Client: This site on the bacterial urease accessory protein UreE mixes charged side chains with a tyrosine and several aliphatic groups, spread over strands, loops and a bit of helix. How does a binder cover the greasy parts while accommodating the charges beside them?

The target sequence is: MIKTYVVTHLRKMEEGIPEGLQVVDLPMTSEERTQVRRRLETPSGLVLNLALPTGTVLQPGQILCVVEGVAYRVVAAPEEVLVIYPRSLKEAAQVGHLIGNLHRPIDLSGEVIAILYDAALEERLRNLGLVVVREMRSFAKTPLPGHSH

The starting design, a 72-residue minibinder, is: GSNVSPEVIEDARGAAGLLARALGFSEAEAERVLEQVLAEDTATDAPDDERFVRIVRELARRLRELKARRAQ

Predicted structure:
Amino acid sequence: MIKTYVVTHLRKMEEGIPEGLQVVDLPMTSEERTQVRRRLETPSGLVLNLALPTGTVLQPGQILCVVEGVAYRVVAAPEEVLVIYPRSLKEAAQVGHLIGNLHRPIDLSGEVIAILYDAALEERLRNLGLVVVREMRSFAKTPLPGHSH
Amino acid sequence: GSNVSPEVIEDARGAAGLLARALGFSEAEAERVLEQVLAEDTATDAPDDERFVRIVRELARRLRELKARRAQ
């Protein structure tokens, strides 16, 4: 018999993980973290049925549920990104302006600027004289002003 | 003597200033670490952009390590 658990709401992030629980990490790409109405198979064989409201975005560190002493935690899976290494404050601003005009997700959580890989965008950035590297890295979309709730 | 072009060094100093601000280091601290990274990266004939990325990645790695040790 396949055990199932339905996830209809998320724990508040500030609640943290109760003491003494085993933690199972569920790696998800940035796109997968937006797919909040789907089935997930866990390593233990537990099937999670996500039934969260449309528009919900899962965050790395978020606990989806606690079942039989196990906390199932979202983590950011490595995915293909472009990492931009600005050489000045003005260069960083230029990148931010460019990506914002394209309405693409941007990751500003680290010490450099990251965007999801796109071959045409890589070429465009290089043609502007920006230093970019294609690599596998965790990506976490930085919330845009006016879209945070 | 460094075999790194003056342009790569200038670019690396710009990036070091940004990393210092992002990681909570003074410009002097980041410059000191950058000088070490540059001295250790003397034996390559790689293209300037490849050298720049390698230098900045190593600088960021060392600054993150230093920050982690200070947080203990």

Consultant: We can weigh that one replacement at a time, comparing each variant with the current lead, the best design so far. Nothing here is a binding measurement; structures and outcomes alike are computed predictions. The binder faces the target with its first and third helices.

Client: What does Asp11Leu do, in the binder's first helix?

Consultant: It is predicted to destabilize the complex. Asp11 rests against the target's loop residue Arg87 and forms a salt bridge with it. Leucine has a similar shape but no charge, so it may be a poorer neighbour for arginine. The variant has no reliable placement on the target, which leaves that an inference.

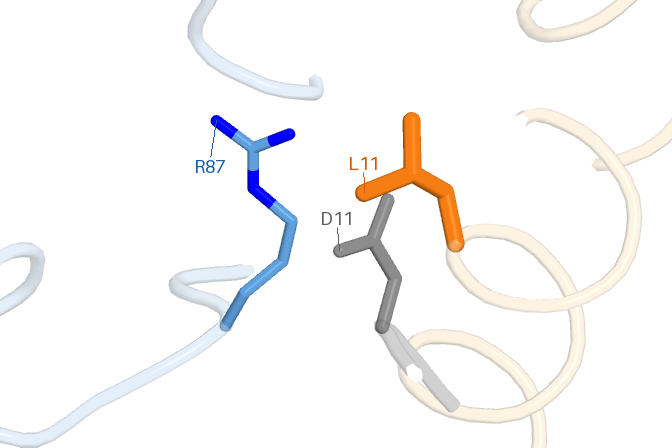
Asp11Leu is shown beside target Arg87, with the old side chain gray, the new one orange and the target blue. Each close-up shows one of several predicted models, with close polar atoms joined by dashes; only those that persist from model to model count as bonds in the text.

Client: And Arg57Met, in the third helix?

Consultant: That is also predicted to destabilize the complex. Arg57 lies against target Tyr85, hydrogen-bonds to it and pairs with the charge of target Glu135. Methionine's own contacts are uncertain, but it offers length without the guanidinium group, presumably giving up both polar links.

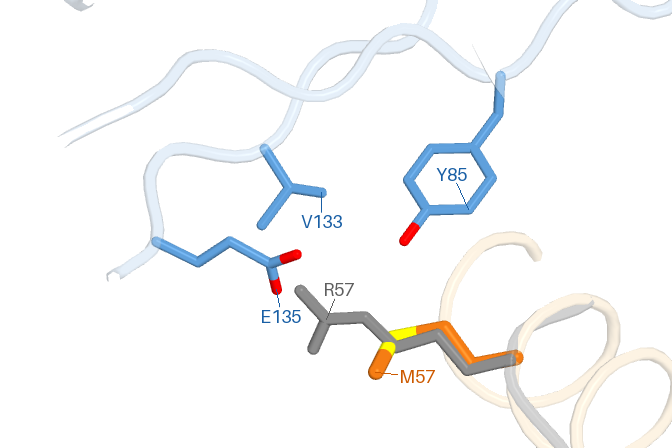
Arg57Met is laid onto the earlier design's pose, near target Tyr85, Val133 and Glu135.

Client: How does Val53Arg fare?

Consultant: The prediction is a less stable complex. Val53, on the third helix, meets Val133 on a target strand. A long, charged side chain plausibly suits that nonpolar contact poorly, though no dependable bound arrangement emerges to confirm it.

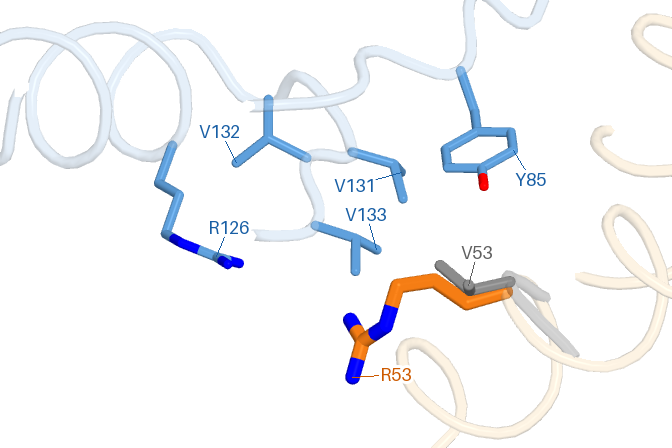
Val53Arg is superimposed on the earlier pose, with target Tyr85, Arg126 and Val131 to Val133.

Client: What about Arg57Trp?

Consultant: It is predicted to destabilize the complex, so the starting design remains the current lead. Tryptophan could in principle stack on target Tyr85, but its position is unresolved. Like methionine, it cannot form a salt bridge with target Glu135, which suggests that the positive charge matters here.

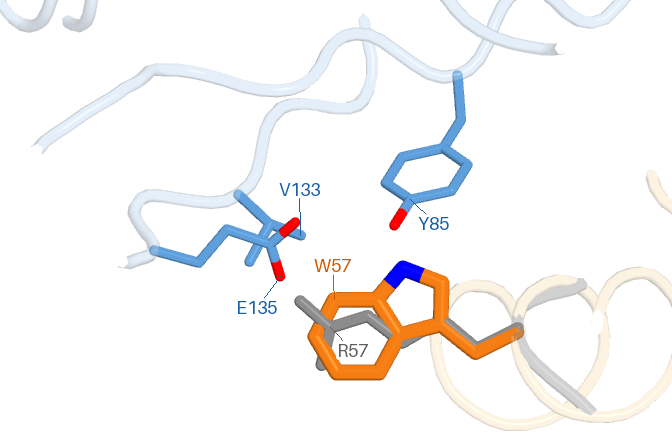
Arg57Trp is overlaid on the earlier pose beside target Tyr85, Val133 and Glu135.

Client: What happens with Ala22Arg, in the first helix?

Consultant: This replacement is predicted to stabilize the complex greatly, and the variant becomes the current lead. Alanine makes no consistent contact with the target. Arginine reaches the backbone of target Leu108, Ser109 and Gly110 with hydrogen bonds and lies against Glu111. The gain could come from those bonds, the added packing, or both.

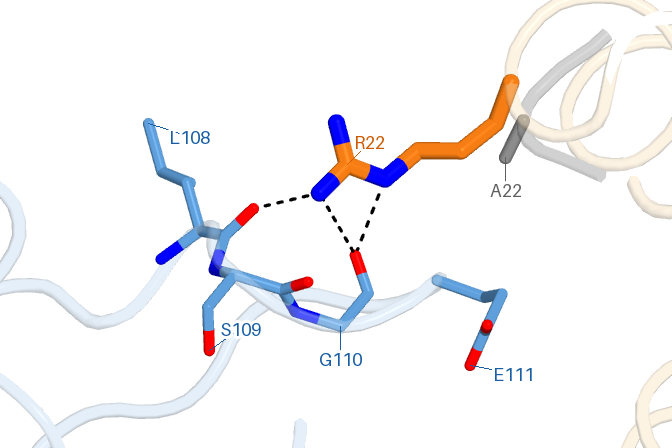
Ala22Arg appears with target Leu108, Ser109, Gly110 and Glu111.

Client: With Arg22 carried forward, what does Leu18Lys do?

Consultant: It is predicted to destabilize the complex severely. In the current lead, Leu18 on the first helix nestles against target Pro86, Ser88 and Leu89, where a loop meets a helix. The lysine variant cannot be placed with confidence; probably its charge is costly to bury against proline and leucine.

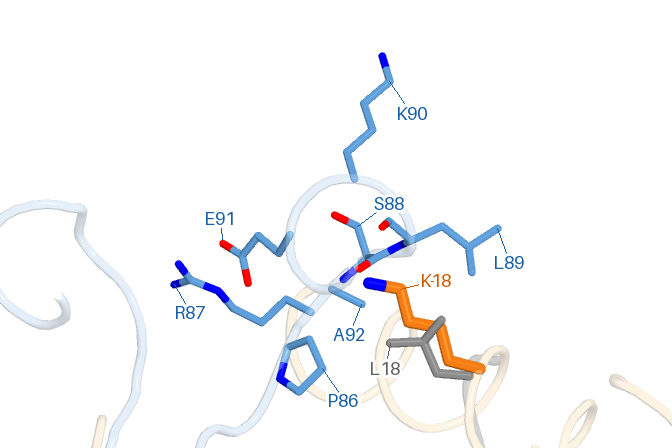
Leu18Lys is laid onto the earlier pose, alongside target Pro86 through Ala92.

Client: And Val56Met, in the third helix?

Consultant: A large destabilization is predicted. Val56 sits against the target's strand residue Tyr85. Methionine is also nonpolar, and with no trustworthy structure for the variant, the contacts do not explain the loss.

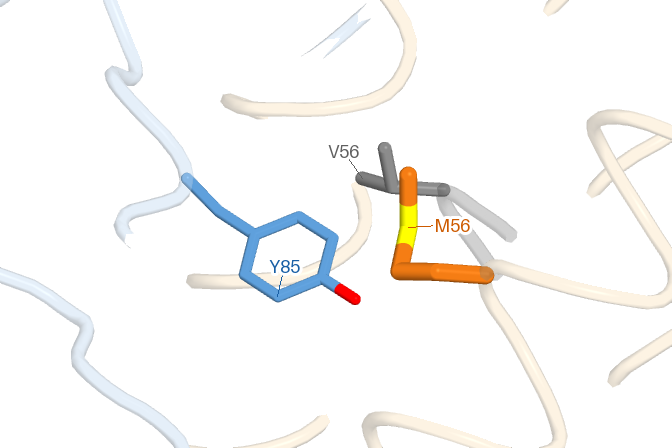
Val56Met is shown next to target Tyr85.

Client: How does Leu18Met compare with the current lead?

Consultant: It is predicted to destabilize the complex. Methionine still touches target Pro86 and Ser88, but trades Leu89 for Arg87. Elsewhere, binder Ala60 gains contact with target Glu111, while Asp11 loses its salt bridge to target Arg87 and Arg22 its hydrogen bond to target Ser109. Taken with lysine, this suggests that leucine's branched, nonpolar shape fits better than a flexible straight chain.

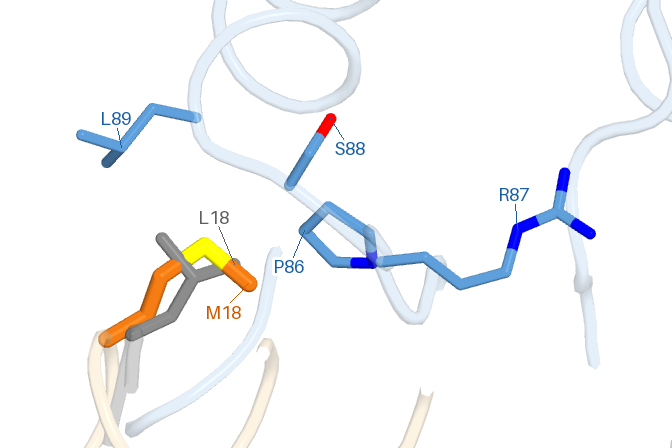
Leu18Met is drawn with target Pro86, Arg87, Ser88 and Leu89.

Client: What comes of Arg22Ile?

Consultant: It is predicted to stabilize the complex, and Ile22 passes into the current lead. Arginine's hydrogen bonds to the target backbone disappear, leaving the contact with target Glu111, so those bonds look dispensable. Glutamate has a hydrocarbon stem beneath its charge, and isoleucine may cover it with less loss of flexibility than arginine, whereas alanine seems too short to reach.

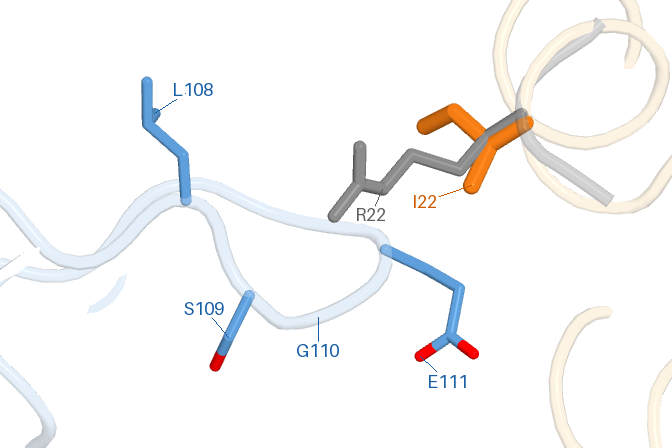
Arg22Ile is seen beside target Leu108 through Glu111.

Client: Next door in the first helix, what does Leu23Ala do?

Consultant: The complex is predicted to be much less stable. Leu23 also leans on target Glu111, and alanine keeps no lasting contact. Binder Ile22 loses its hold on Glu111 as well, although Ala60 gains one. Leucine may therefore both supply packing and help keep its neighbour in position.

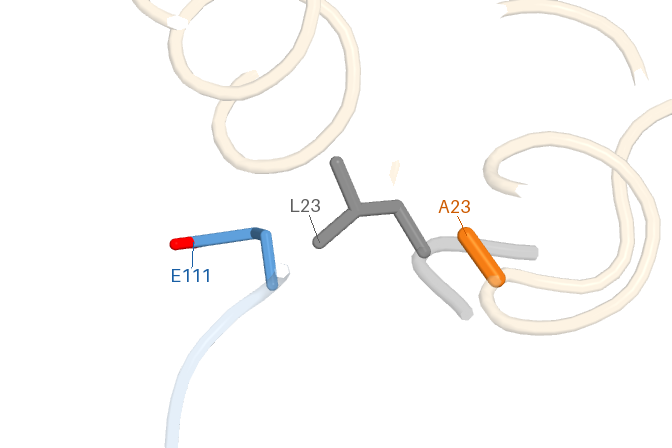
Leu23Ala is shown with target Glu111.

Client: And Leu19His, one turn back?

Consultant: Predicted stability is essentially unchanged, and the current lead keeps Leu19. Histidine touches target Glu111 as leucine does, though binder Arg64 no longer packs against that glutamate. Position 19 appears to tolerate a more polar side chain of comparable bulk.

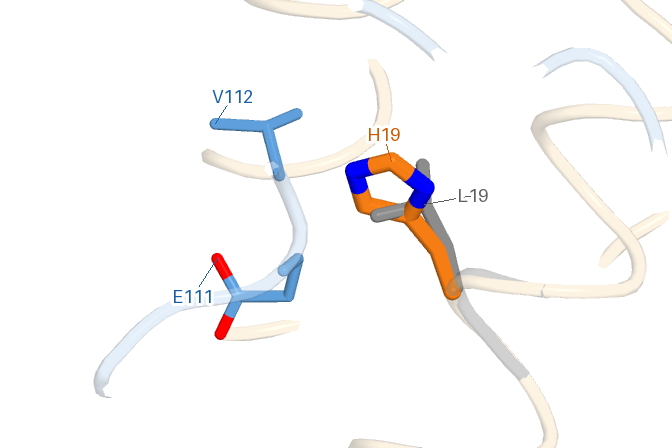
Leu19His appears near target Glu111 and Val112.

Client: What does the round with Leu23Asn show?

Consultant: That replacement is predicted to destabilize the complex sharply. Asparagine makes a hydrogen bond to target Glu111 in place of leucine's packing. Together with alanine, it points to a need for nonpolar bulk here. A new hydrogen bond need not be a net gain, since both partners must first give up bonds to water.

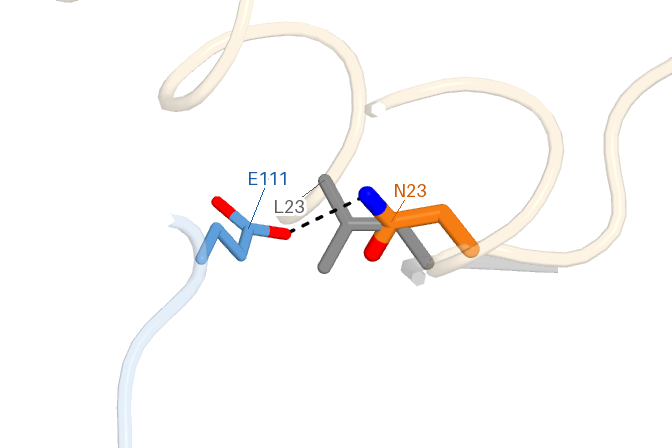
Leu23Asn is drawn beside target Glu111.

Client: How about Asp11Ile?

Consultant: It is predicted to be strongly destabilizing. Isoleucine cannot reproduce aspartate's salt bridge with target Arg87, and the variant has no well-defined bound position. Both aliphatic replacements at position 11 fare poorly, so a small polar or acidic group seems preferable there.

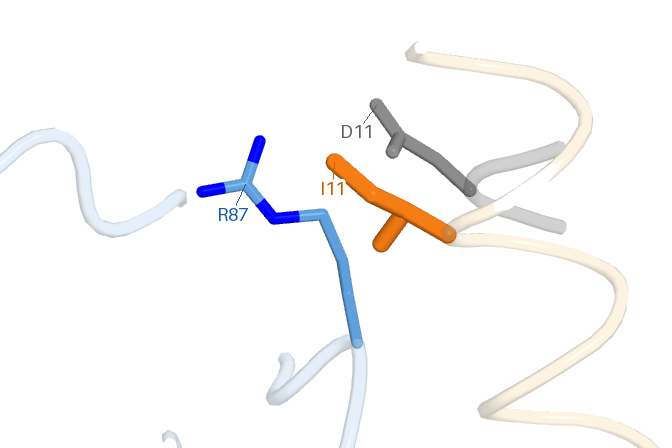
Asp11Ile is superimposed on the earlier pose, next to target Arg87.

Client: What is the effect of Val56Gly?

Consultant: It is predicted to destabilize the complex by a wide margin. Glycine removes the side chain that meets target Tyr85, and its flexibility tends to weaken helices. Either could contribute, but the variant's placement is too uncertain to separate them.

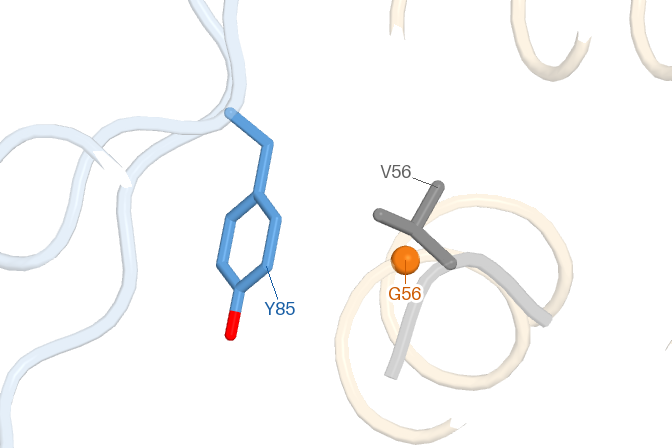
Val56Gly is shown with target Tyr85.

Client: And Val53Ala?

Consultant: Here too a large destabilization is predicted. In the current lead, Val53 touches both Tyr85 and Val133 of the target. Alanine is probably too small to span them, although its contacts cannot be assigned. With arginine also disfavored, the position seems to call for a medium-sized nonpolar group.

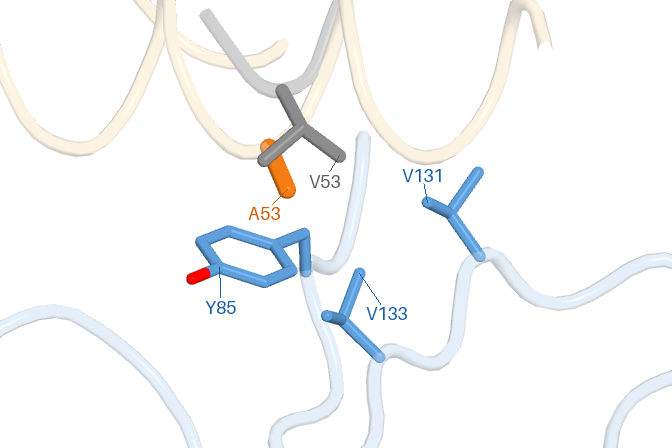
Val53Ala appears among target Tyr85, Val131 and Val133.

Client: Where does Ile22Phe stand?

Consultant: It is predicted to destabilize the complex, so Ile22 stays. Phenylalanine reaches target Gly110 as well as Glu111, and binder Ala60 picks up Glu111, but binder Leu23 and Arg64 both stop packing against it. The ring may crowd this loop and displace more useful contacts than it adds.

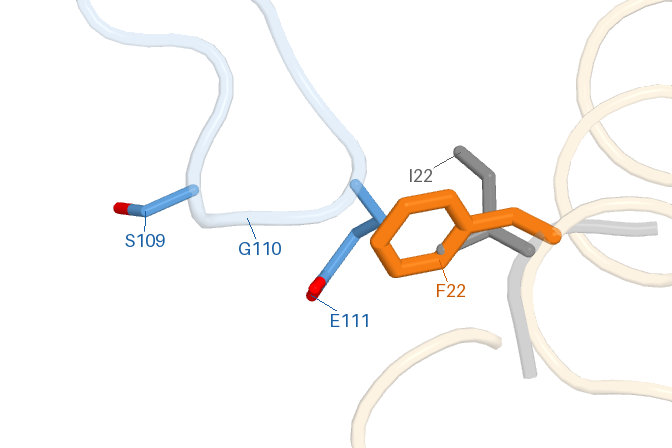
Ile22Phe is drawn with target Ser109, Gly110 and Glu111.

Client: What does Val56Tyr do?

Consultant: It is predicted to stabilize the complex, and this variant becomes the current lead. Tyrosine keeps the contact with target Tyr85, extends to Pro86 and Val112, and hydrogen-bonds to the backbone of Glu111. A rigid ring with a polar tip may bridge these parts of the target in a way that valine, methionine and glycine cannot. Binder Ala60 also gains contact with Glu111. Asp11 loses its salt bridge to target Arg87, so that bridge alone may not explain the preference for aspartate.

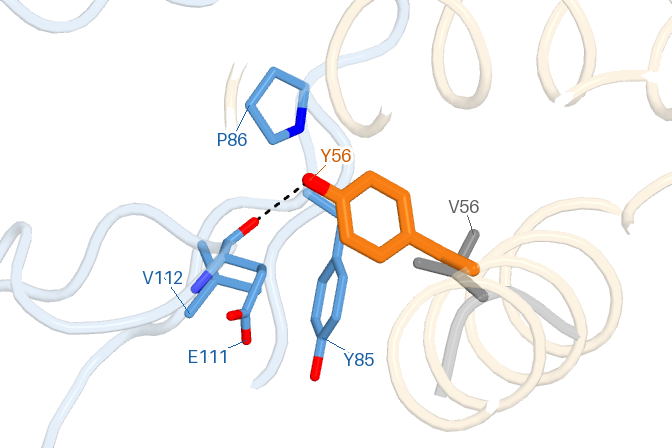
Val56Tyr is shown with target Tyr85, Pro86, Glu111 and Val112.

Client: Which design ranks highest overall?

Consultant: The one that differs from the start by Ala22Ile and Val56Tyr. Its complex is predicted to be far more stable than the starting one, and its interface is modelled with confidence.

Its sequence is: GSNVSPEVIEDARGAAGLLARILGFSEAEAERVLEQVLAEDTATDAPDDERFVRIYRELARRLRELKARRAQ

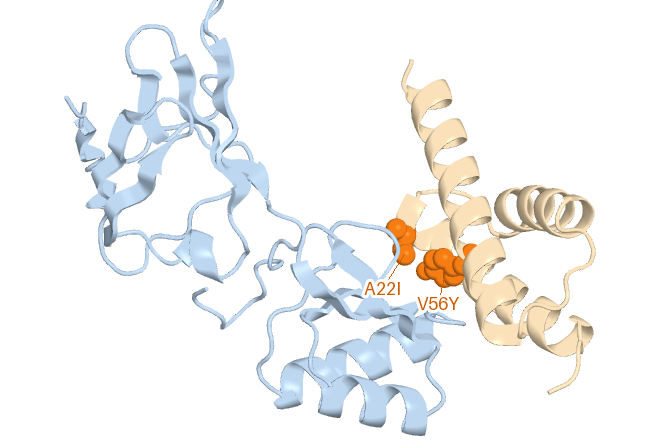
The whole final complex has the target in pale blue and the binder in pale orange, with Ile22 and Tyr56, the side chains that differ from the start, as orange spheres.

Client: So what does this target want from a binder?

Consultant: The predictions favor close packing around two target residues, Tyr85 and Glu111. On the binder's third helix, Phe52, Val53, Tyr56 and Arg57 gather around Tyr85. Among the variants compared, position 53 does best with a medium nonpolar side chain, 56 with a ring that can also hydrogen-bond to the target backbone, and 57 with a positive charge facing target Glu135.

Around target Glu111, they favor branched aliphatic groups at binder positions 22 and 23, while 19 accepts leucine or histidine. Binder Arg64 supplies the opposing charge, though it, like Phe52, is never varied. The first helix also does best with Leu18 against target Pro86 and Leu89, and Asp11 beside target Arg87.

They disfavor positive charge at binder positions 18 and 53, methionine at 18 and 56, and hydrophobic replacements at 11 and 57. They also weigh against shrinking 23, 53 or 56, putting a bulky ring in place of Ile22, and trading the packing of Leu23 for a hydrogen bond.